The target is a DUF4031 domain-containing protein from Alphaproteobacteria, and the starting design is a nanobody of 119 residues. Every structure here is computed, and every change in binding is a prediction rather than a measurement.

Target sequence: MSVYVDSAIHALRGRLMCHMFSPDLDELHAMAERIGIEQRWFQDPLTMRVSWPHYDIDQTRRAIAIDLGAVVCDRYQTVAMAAIIQGRPDKLRRIRALADPSRAFAPATHVPAWLIEQGFAQIWNWEEADWPPESE

Starting nanobody: QVQLVESGGGLVQAGGSLRLSCAASGILSRIVVVGWYRQAPGKERELVAGIIIKDDNTYYADSVKGRFTISRDNAKNTVYLQMNSLKPEDTAVYYCAADDDGGPFDVYWGQGTQVTVSS

Numbering runs sequentially along each chain, with no antibody scheme. The nanobody's CDR1, CDR2 and nearby framework lie against a largely helical patch of the target. Its Val33, Tyr37 and Leu47 gather around the target's Thr60, while its Ile52 and Tyr59 meet the target's Ile64. CDR3 reaches a more charged area, where the binder's Asp99 and Asp101 form salt bridges with the target's Arg15 and Arg40, and the loop rests on the target's Trp41. Each new design is made from the best so far, called the parent, and compared with it.

The first replacement is glycine 35 to serine in CDR1, where the glycine only grazes the target's Thr60. Predicted binding is far worse than the parent's, and no reliable pose emerges. There may be no room for a side chain here, though so faint a contact hardly explains the loss.

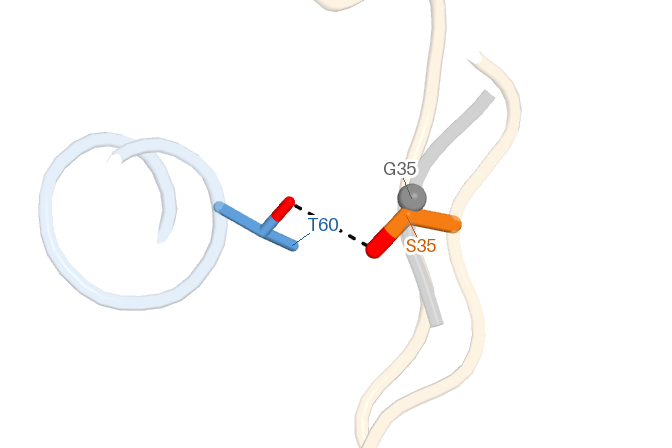
Glycine 35 to serine near the target's Thr60, with old side chains in gray, new ones in orange and target residues in blue. In every panel, a dashed line is a polar contact in that particular model; the text follows the consensus of the predictions, so the two can differ.

Two CDR2 replacements come together, isoleucine 52 to histidine and tyrosine 59 to aspartate. The isoleucine lies against the target's Ile35 and Ile64, the tyrosine against its Ala63 and Ile64. The pair is predicted to impair binding severely, leaving the placement uncertain. Polar groups probably suit this greasy surface poorly, but neither replacement can be blamed alone.

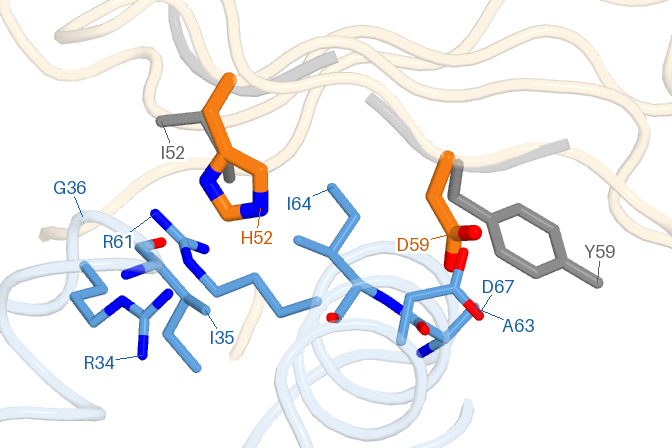
Isoleucine 52 to histidine and tyrosine 59 to aspartate, overlaid on the parent's pose near the target's Ile35, Ala63 and Ile64.

In CDR1, valine 33 to tyrosine changes a residue nestled against the target's Thr60 and Arg61. One would expect this design to bind far more weakly than the parent. The model cannot place it with confidence, perhaps because the ring overfills a space that fits valine.

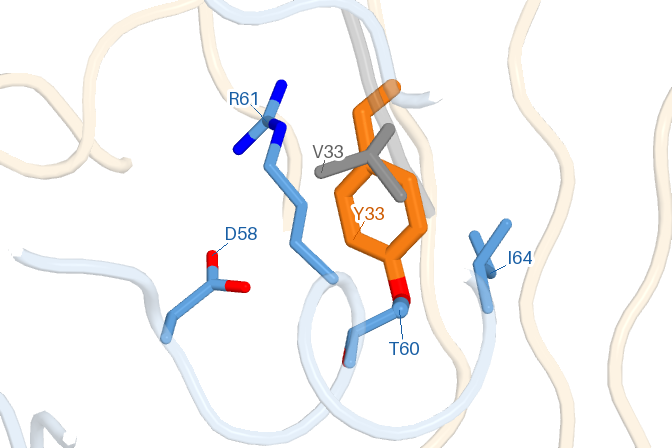
Valine 33 to tyrosine beside the target's Asp58, Thr60, Arg61 and Ile64.

Asparagine 57 to aspartate alters a CDR2 residue that brushes the target's Arg34, Ile64 and Leu68. In the prediction, this design falls far short of the parent and finds no dependable pose. The shapes are nearly identical, so the likely cost is a negative charge beside hydrophobic side chains.

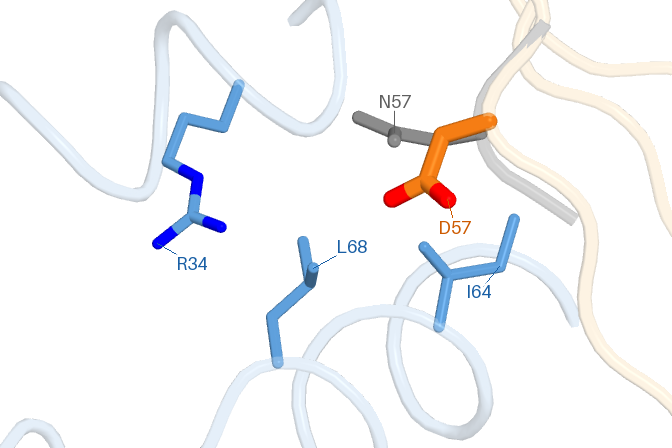
Asparagine 57 to aspartate, overlaid on the parent's pose near the target's Arg34, Ile64 and Leu68.

Tyrosine 59 to leucine swaps out the ring that covers the target's Ala63 and Ile64. This sharply weakens predicted affinity, and the binding geometry becomes uncertain. Hydrophobicity alone is apparently not enough, and the ring's reach or flat face may matter.

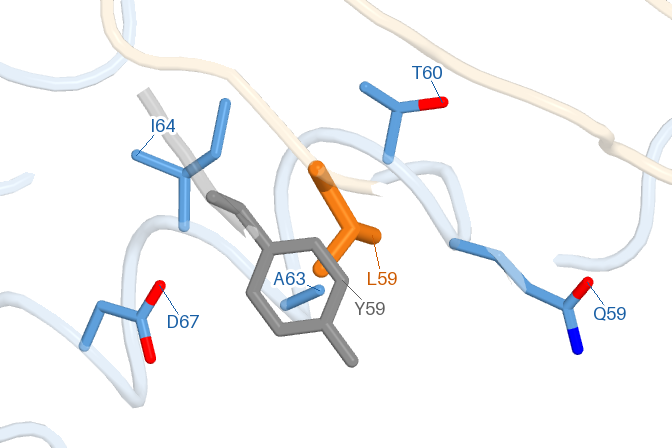
Tyrosine 59 to leucine beside the target's Thr60, Ala63, Ile64 and Asp67.

Valine 107 to alanine trims a CDR3 residue that leans on the target's Arg15. This design is predicted to gain affinity, and it becomes the parent. Alanine keeps the Arg15 contact, while the binder's Lys54 loses its hydrogen bond to the backbone of the target's Glu33 and the binder's Phe105 leaves the target's Trp41. The loop may settle more comfortably, but the contacts do not explain the gain.

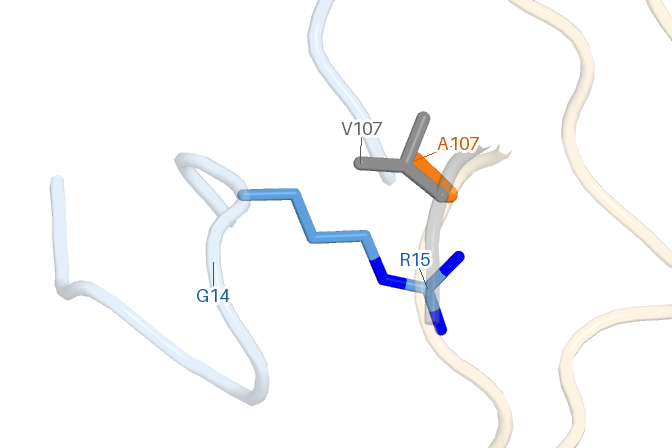
Valine 107 to alanine next to the target's Gly14 and Arg15.

The next design combines isoleucine 52 to leucine with proline 104 to threonine. The isoleucine touches the target's Ile35 and Ile64, while the CDR3 proline rests on the target's Trp41 and makes a backbone hydrogen bond to its Arg13. Modelled binding is on par with the parent's, so the parent stays. Leucine keeps both hydrophobic contacts, and threonine only skims Trp41. The binder's Lys54 regains its hydrogen bond and its Tyr59 slips off the target's Ile64, so small gains and losses may cancel.

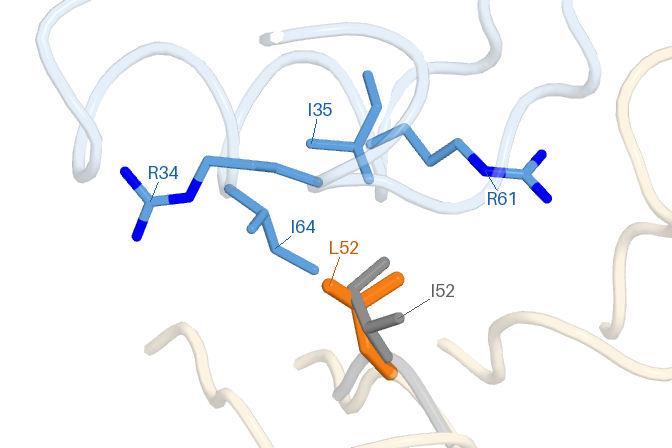
Isoleucine 52 to leucine among the target's Arg34, Ile35, Arg61 and Ile64.

Asparagine 57 to isoleucine is paired with aspartate 101 to proline. In this parent, the asparagine touches the target's Leu68 and hydrogen bonds to its Arg34 backbone. The aspartate forms a salt bridge with the target's Arg40 and both packs against and hydrogen bonds with its Glu38 and Trp41. Together the replacements have no appreciable effect on predicted binding, and neither is kept. Isoleucine still meets Leu68, but proline makes no lasting contact. A new salt bridge from the binder's Asp99 to the target's Arg61 may help compensate.

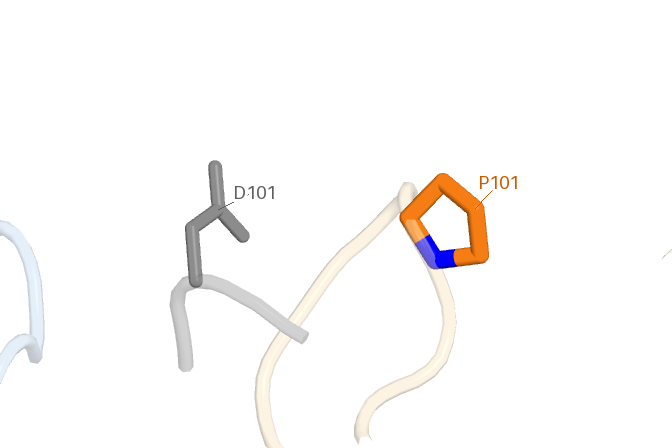
Aspartate 101 to proline, with the parent overlaid on the new pose and no target residue close enough to draw.

Tyrosine 59 to glutamine returns to the ring over the target's Ala63 and Ile64. One would expect much weaker binding than the parent's, and no trustworthy pose appears. With aspartate and leucine also faring badly, the simplest inference is that this spot needs the ring.

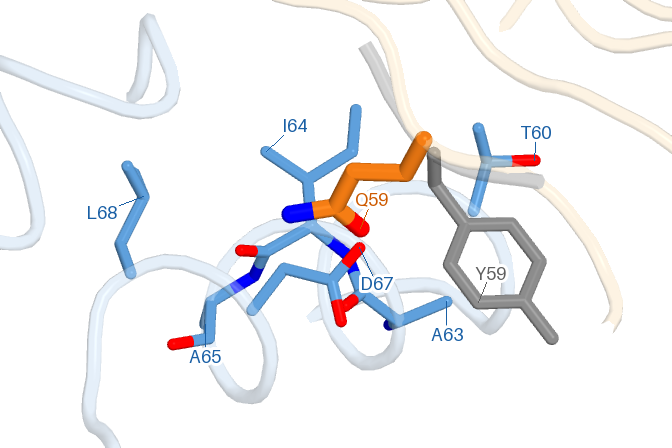
Tyrosine 59 to glutamine, overlaid on the parent's pose near the target's Ala63, Ile64 and Asp67.

Glycine 102 to serine and phenylalanine 105 to tyrosine both fall in CDR3. The glycine lightly touches the target's Ile37, Trp41 and Arg61, and the phenylalanine makes a backbone hydrogen bond to the target's Arg15. The design is predicted to outperform the parent and takes its place. Serine merely brushes Trp41, but tyrosine settles against the target's Leu12, Met17, Trp41 and Asp56, hydrogen bonding to Gln43 and Asp56. A ring tipped with a hydroxyl suits such a partly greasy, partly polar pocket. Still, the binder's Asp99 also gains a salt bridge to Arg61, and the credit belongs to the pair of replacements.

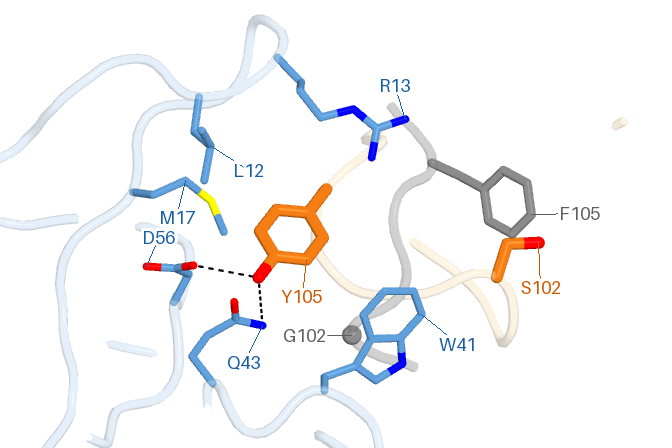
Glycine 102 to serine and phenylalanine 105 to tyrosine, with the parent overlaid on the new pose near the target's Leu12, Met17, Trp41, Gln43 and Asp56.

Isoleucine 52 to valine comes with aspartate 106 to glutamate. The isoleucine sits on the target's Ile35 and Ile64, and the CDR3 aspartate forms a salt bridge with the target's Arg13. Predicted affinity is left about as it is, and the parent stands. Valine holds the same contacts, while glutamate gives up the salt bridge and only grazes the target's Arg13 and Arg15. That bridge seems to contribute little, unless the valine offsets its loss.

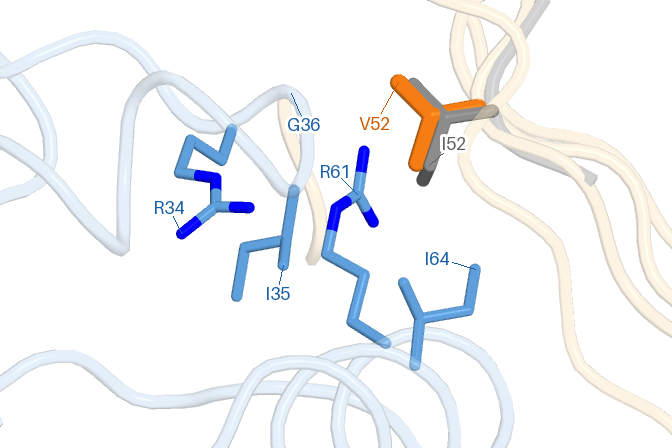
Isoleucine 52 to valine near the target's Ile35, Gly36, Arg61 and Ile64.

Alanine 107 to glutamate revisits the residue against the target's Arg15. This design is expected to keep the parent's affinity, so alanine remains. Glutamate adds a salt bridge to Arg15, but the binder's Tyr37 loses its hydrogen bond to the backbone of the target's Thr60. Salt bridges often gain little over contact with water, which may be the case here.

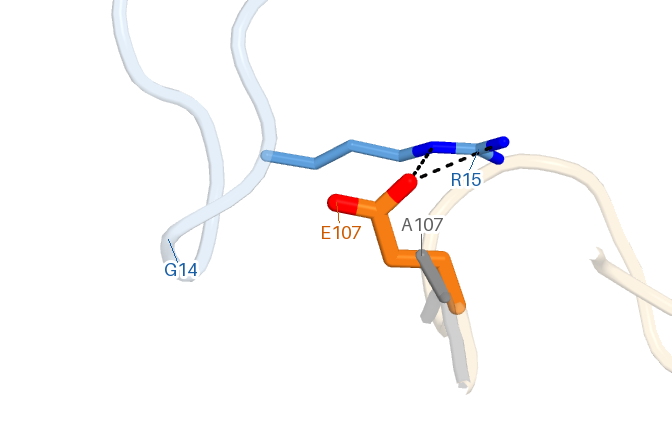
Alanine 107 to glutamate next to the target's Gly14 and Arg15.

Glycine 103 to asparagine adds a side chain where CDR3 just reaches the target's Trp41. Computed binding matches the parent's, and the replacement is not carried forward. Asparagine lies against Trp41, so there seems to be room here but little to gain from a small polar group.

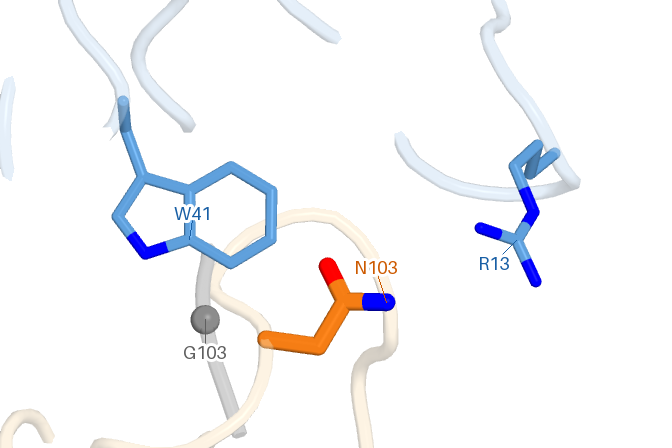
Glycine 103 to asparagine near the target's Arg13 and Trp41.

Aspartate 99 to valine is combined with proline 104 to tyrosine. The aspartate bridges the target's Arg15 and Arg61, close to the like charge of its Asp58. The proline rests on the target's Trp41 and makes a backbone hydrogen bond to Arg15. These replacements greatly impair predicted binding. Valine touches Asp58 but cannot form salt bridges, and tyrosine lies against the target's Leu12 and Arg13 instead of Trp41. Lost charge pairing and a reshaped loop could both contribute.

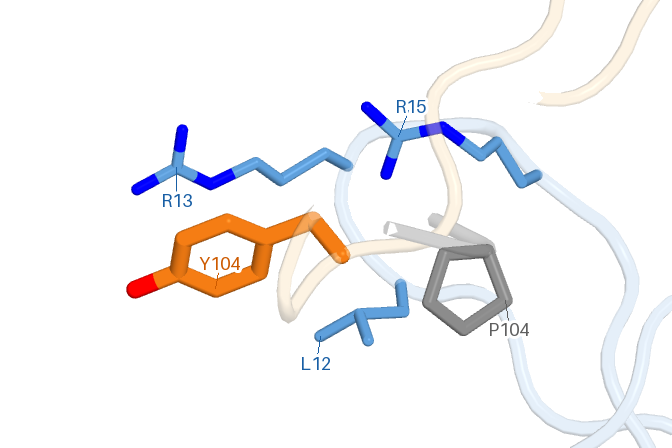
Proline 104 to tyrosine, with the parent overlaid on the new pose near the target's Leu12, Arg13 and Arg15.

Aspartate 99 to glutamate with glycine 103 to serine changes the residue bridging the target's Arg15 and Arg61 and the one grazing its Trp41. One would expect this design to bind more weakly than the parent. Serine contacts Trp41, and glutamate keeps both salt bridges but now presses against the target's negatively charged Asp58. Since asparagine is tolerated at binder position 103, the longer acid is the likelier cause, though it is not tested alone.

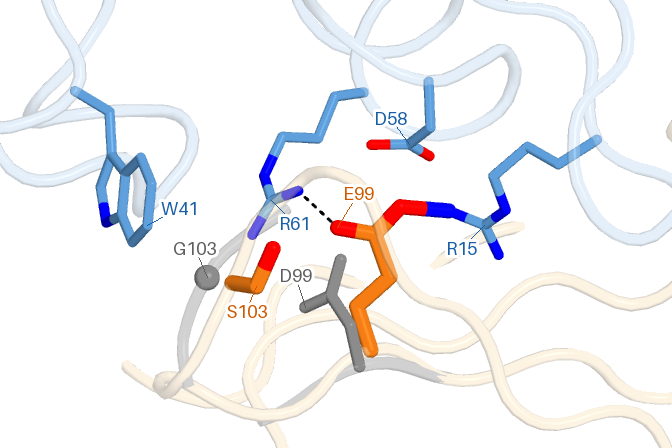
Aspartate 99 to glutamate and glycine 103 to serine among the target's Arg15, Trp41, Asp58 and Arg61.

Isoleucine 52 to phenylalanine puts a ring where the parent meets the target's Ile35 and Ile64. The design is predicted to underperform the parent badly, with no well-defined pose. Leucine and valine are accommodated here while the designs with histidine or phenylalanine are not, suggesting a space shaped for a compact aliphatic side chain.

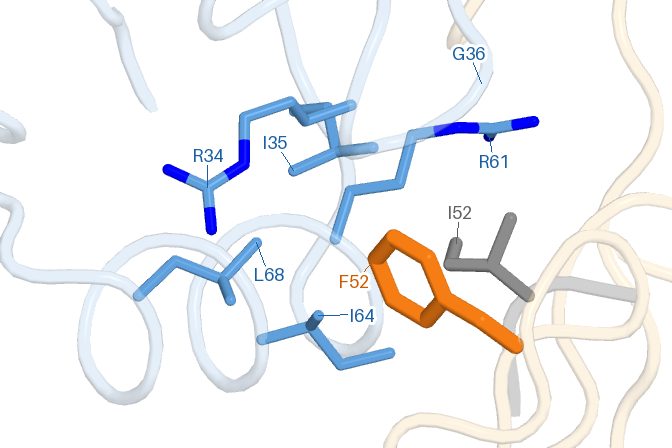
Isoleucine 52 to phenylalanine near the target's Ile35, Arg61, Ile64 and Leu68.

Threonine 58 to arginine changes a CDR2 residue in glancing contact with the target's Ile64 and Asp67. Predicted affinity is essentially unchanged, and the parent is retained. Arginine stays just as peripheral and forms no salt bridge with Asp67, probably because it points away from the interface.

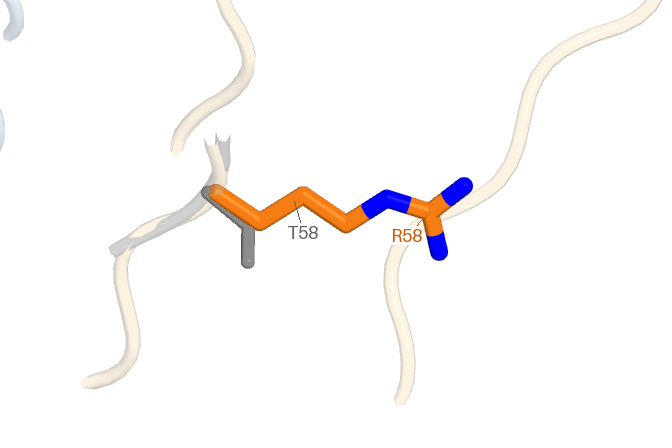
Threonine 58 to arginine, with no target residue close enough to draw.

The best design overall carries valine 107 to alanine, glycine 102 to serine and phenylalanine 105 to tyrosine. It is predicted to bind better than the starting nanobody, and its interface is modelled with confidence.

Final nanobody: QVQLVESGGGLVQAGGSLRLSCAASGILSRIVVVGWYRQAPGKERELVAGIIIKDDNTYYADSVKGRFTISRDNAKNTVYLQMNSLKPEDTAVYYCAADDDSGPYDAYWGQGTQVTVSS

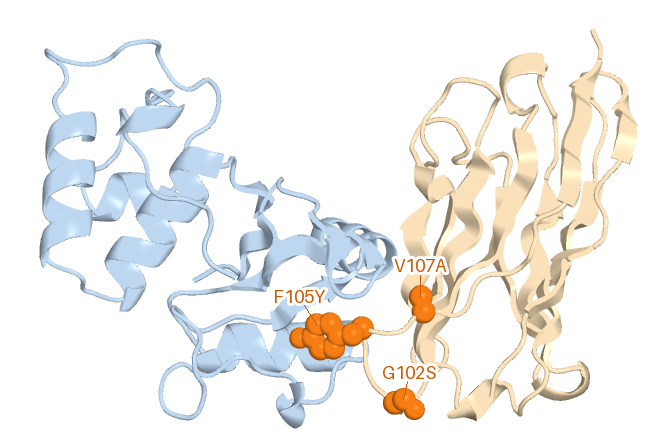
The final complex, with the target in pale blue, the binder in pale orange and side chains that differ from the start as orange spheres.

Against the target's patch around Ile35, Thr60, Ala63 and Ile64, the predictions favor a close, mostly hydrophobic fit. On the binder, that means glycine at 35, a small side chain like valine at 33, a compact aliphatic residue at 52 and tyrosine at 59, with Tyr37 hydrogen bonding to the target's Thr60. They disfavor rings at 33 and 52, aspartate at 57 and trading the ring at 59 for leucine or a polar side chain.

In CDR3, the predictions favor a short acid at 99 to pair with the target's Arg15 and Arg61 without crowding its Asp58. They also favor tyrosine at 105, alongside serine at 102, to fill the pocket by the target's Trp41 and reach its Gln43 and Asp56. Alanine or glutamate at 107 is preferred to valine. Binder positions 58 and 103 look more permissive, and neither an extra salt bridge nor an extra contact at the margins is enough by itself to improve predicted binding.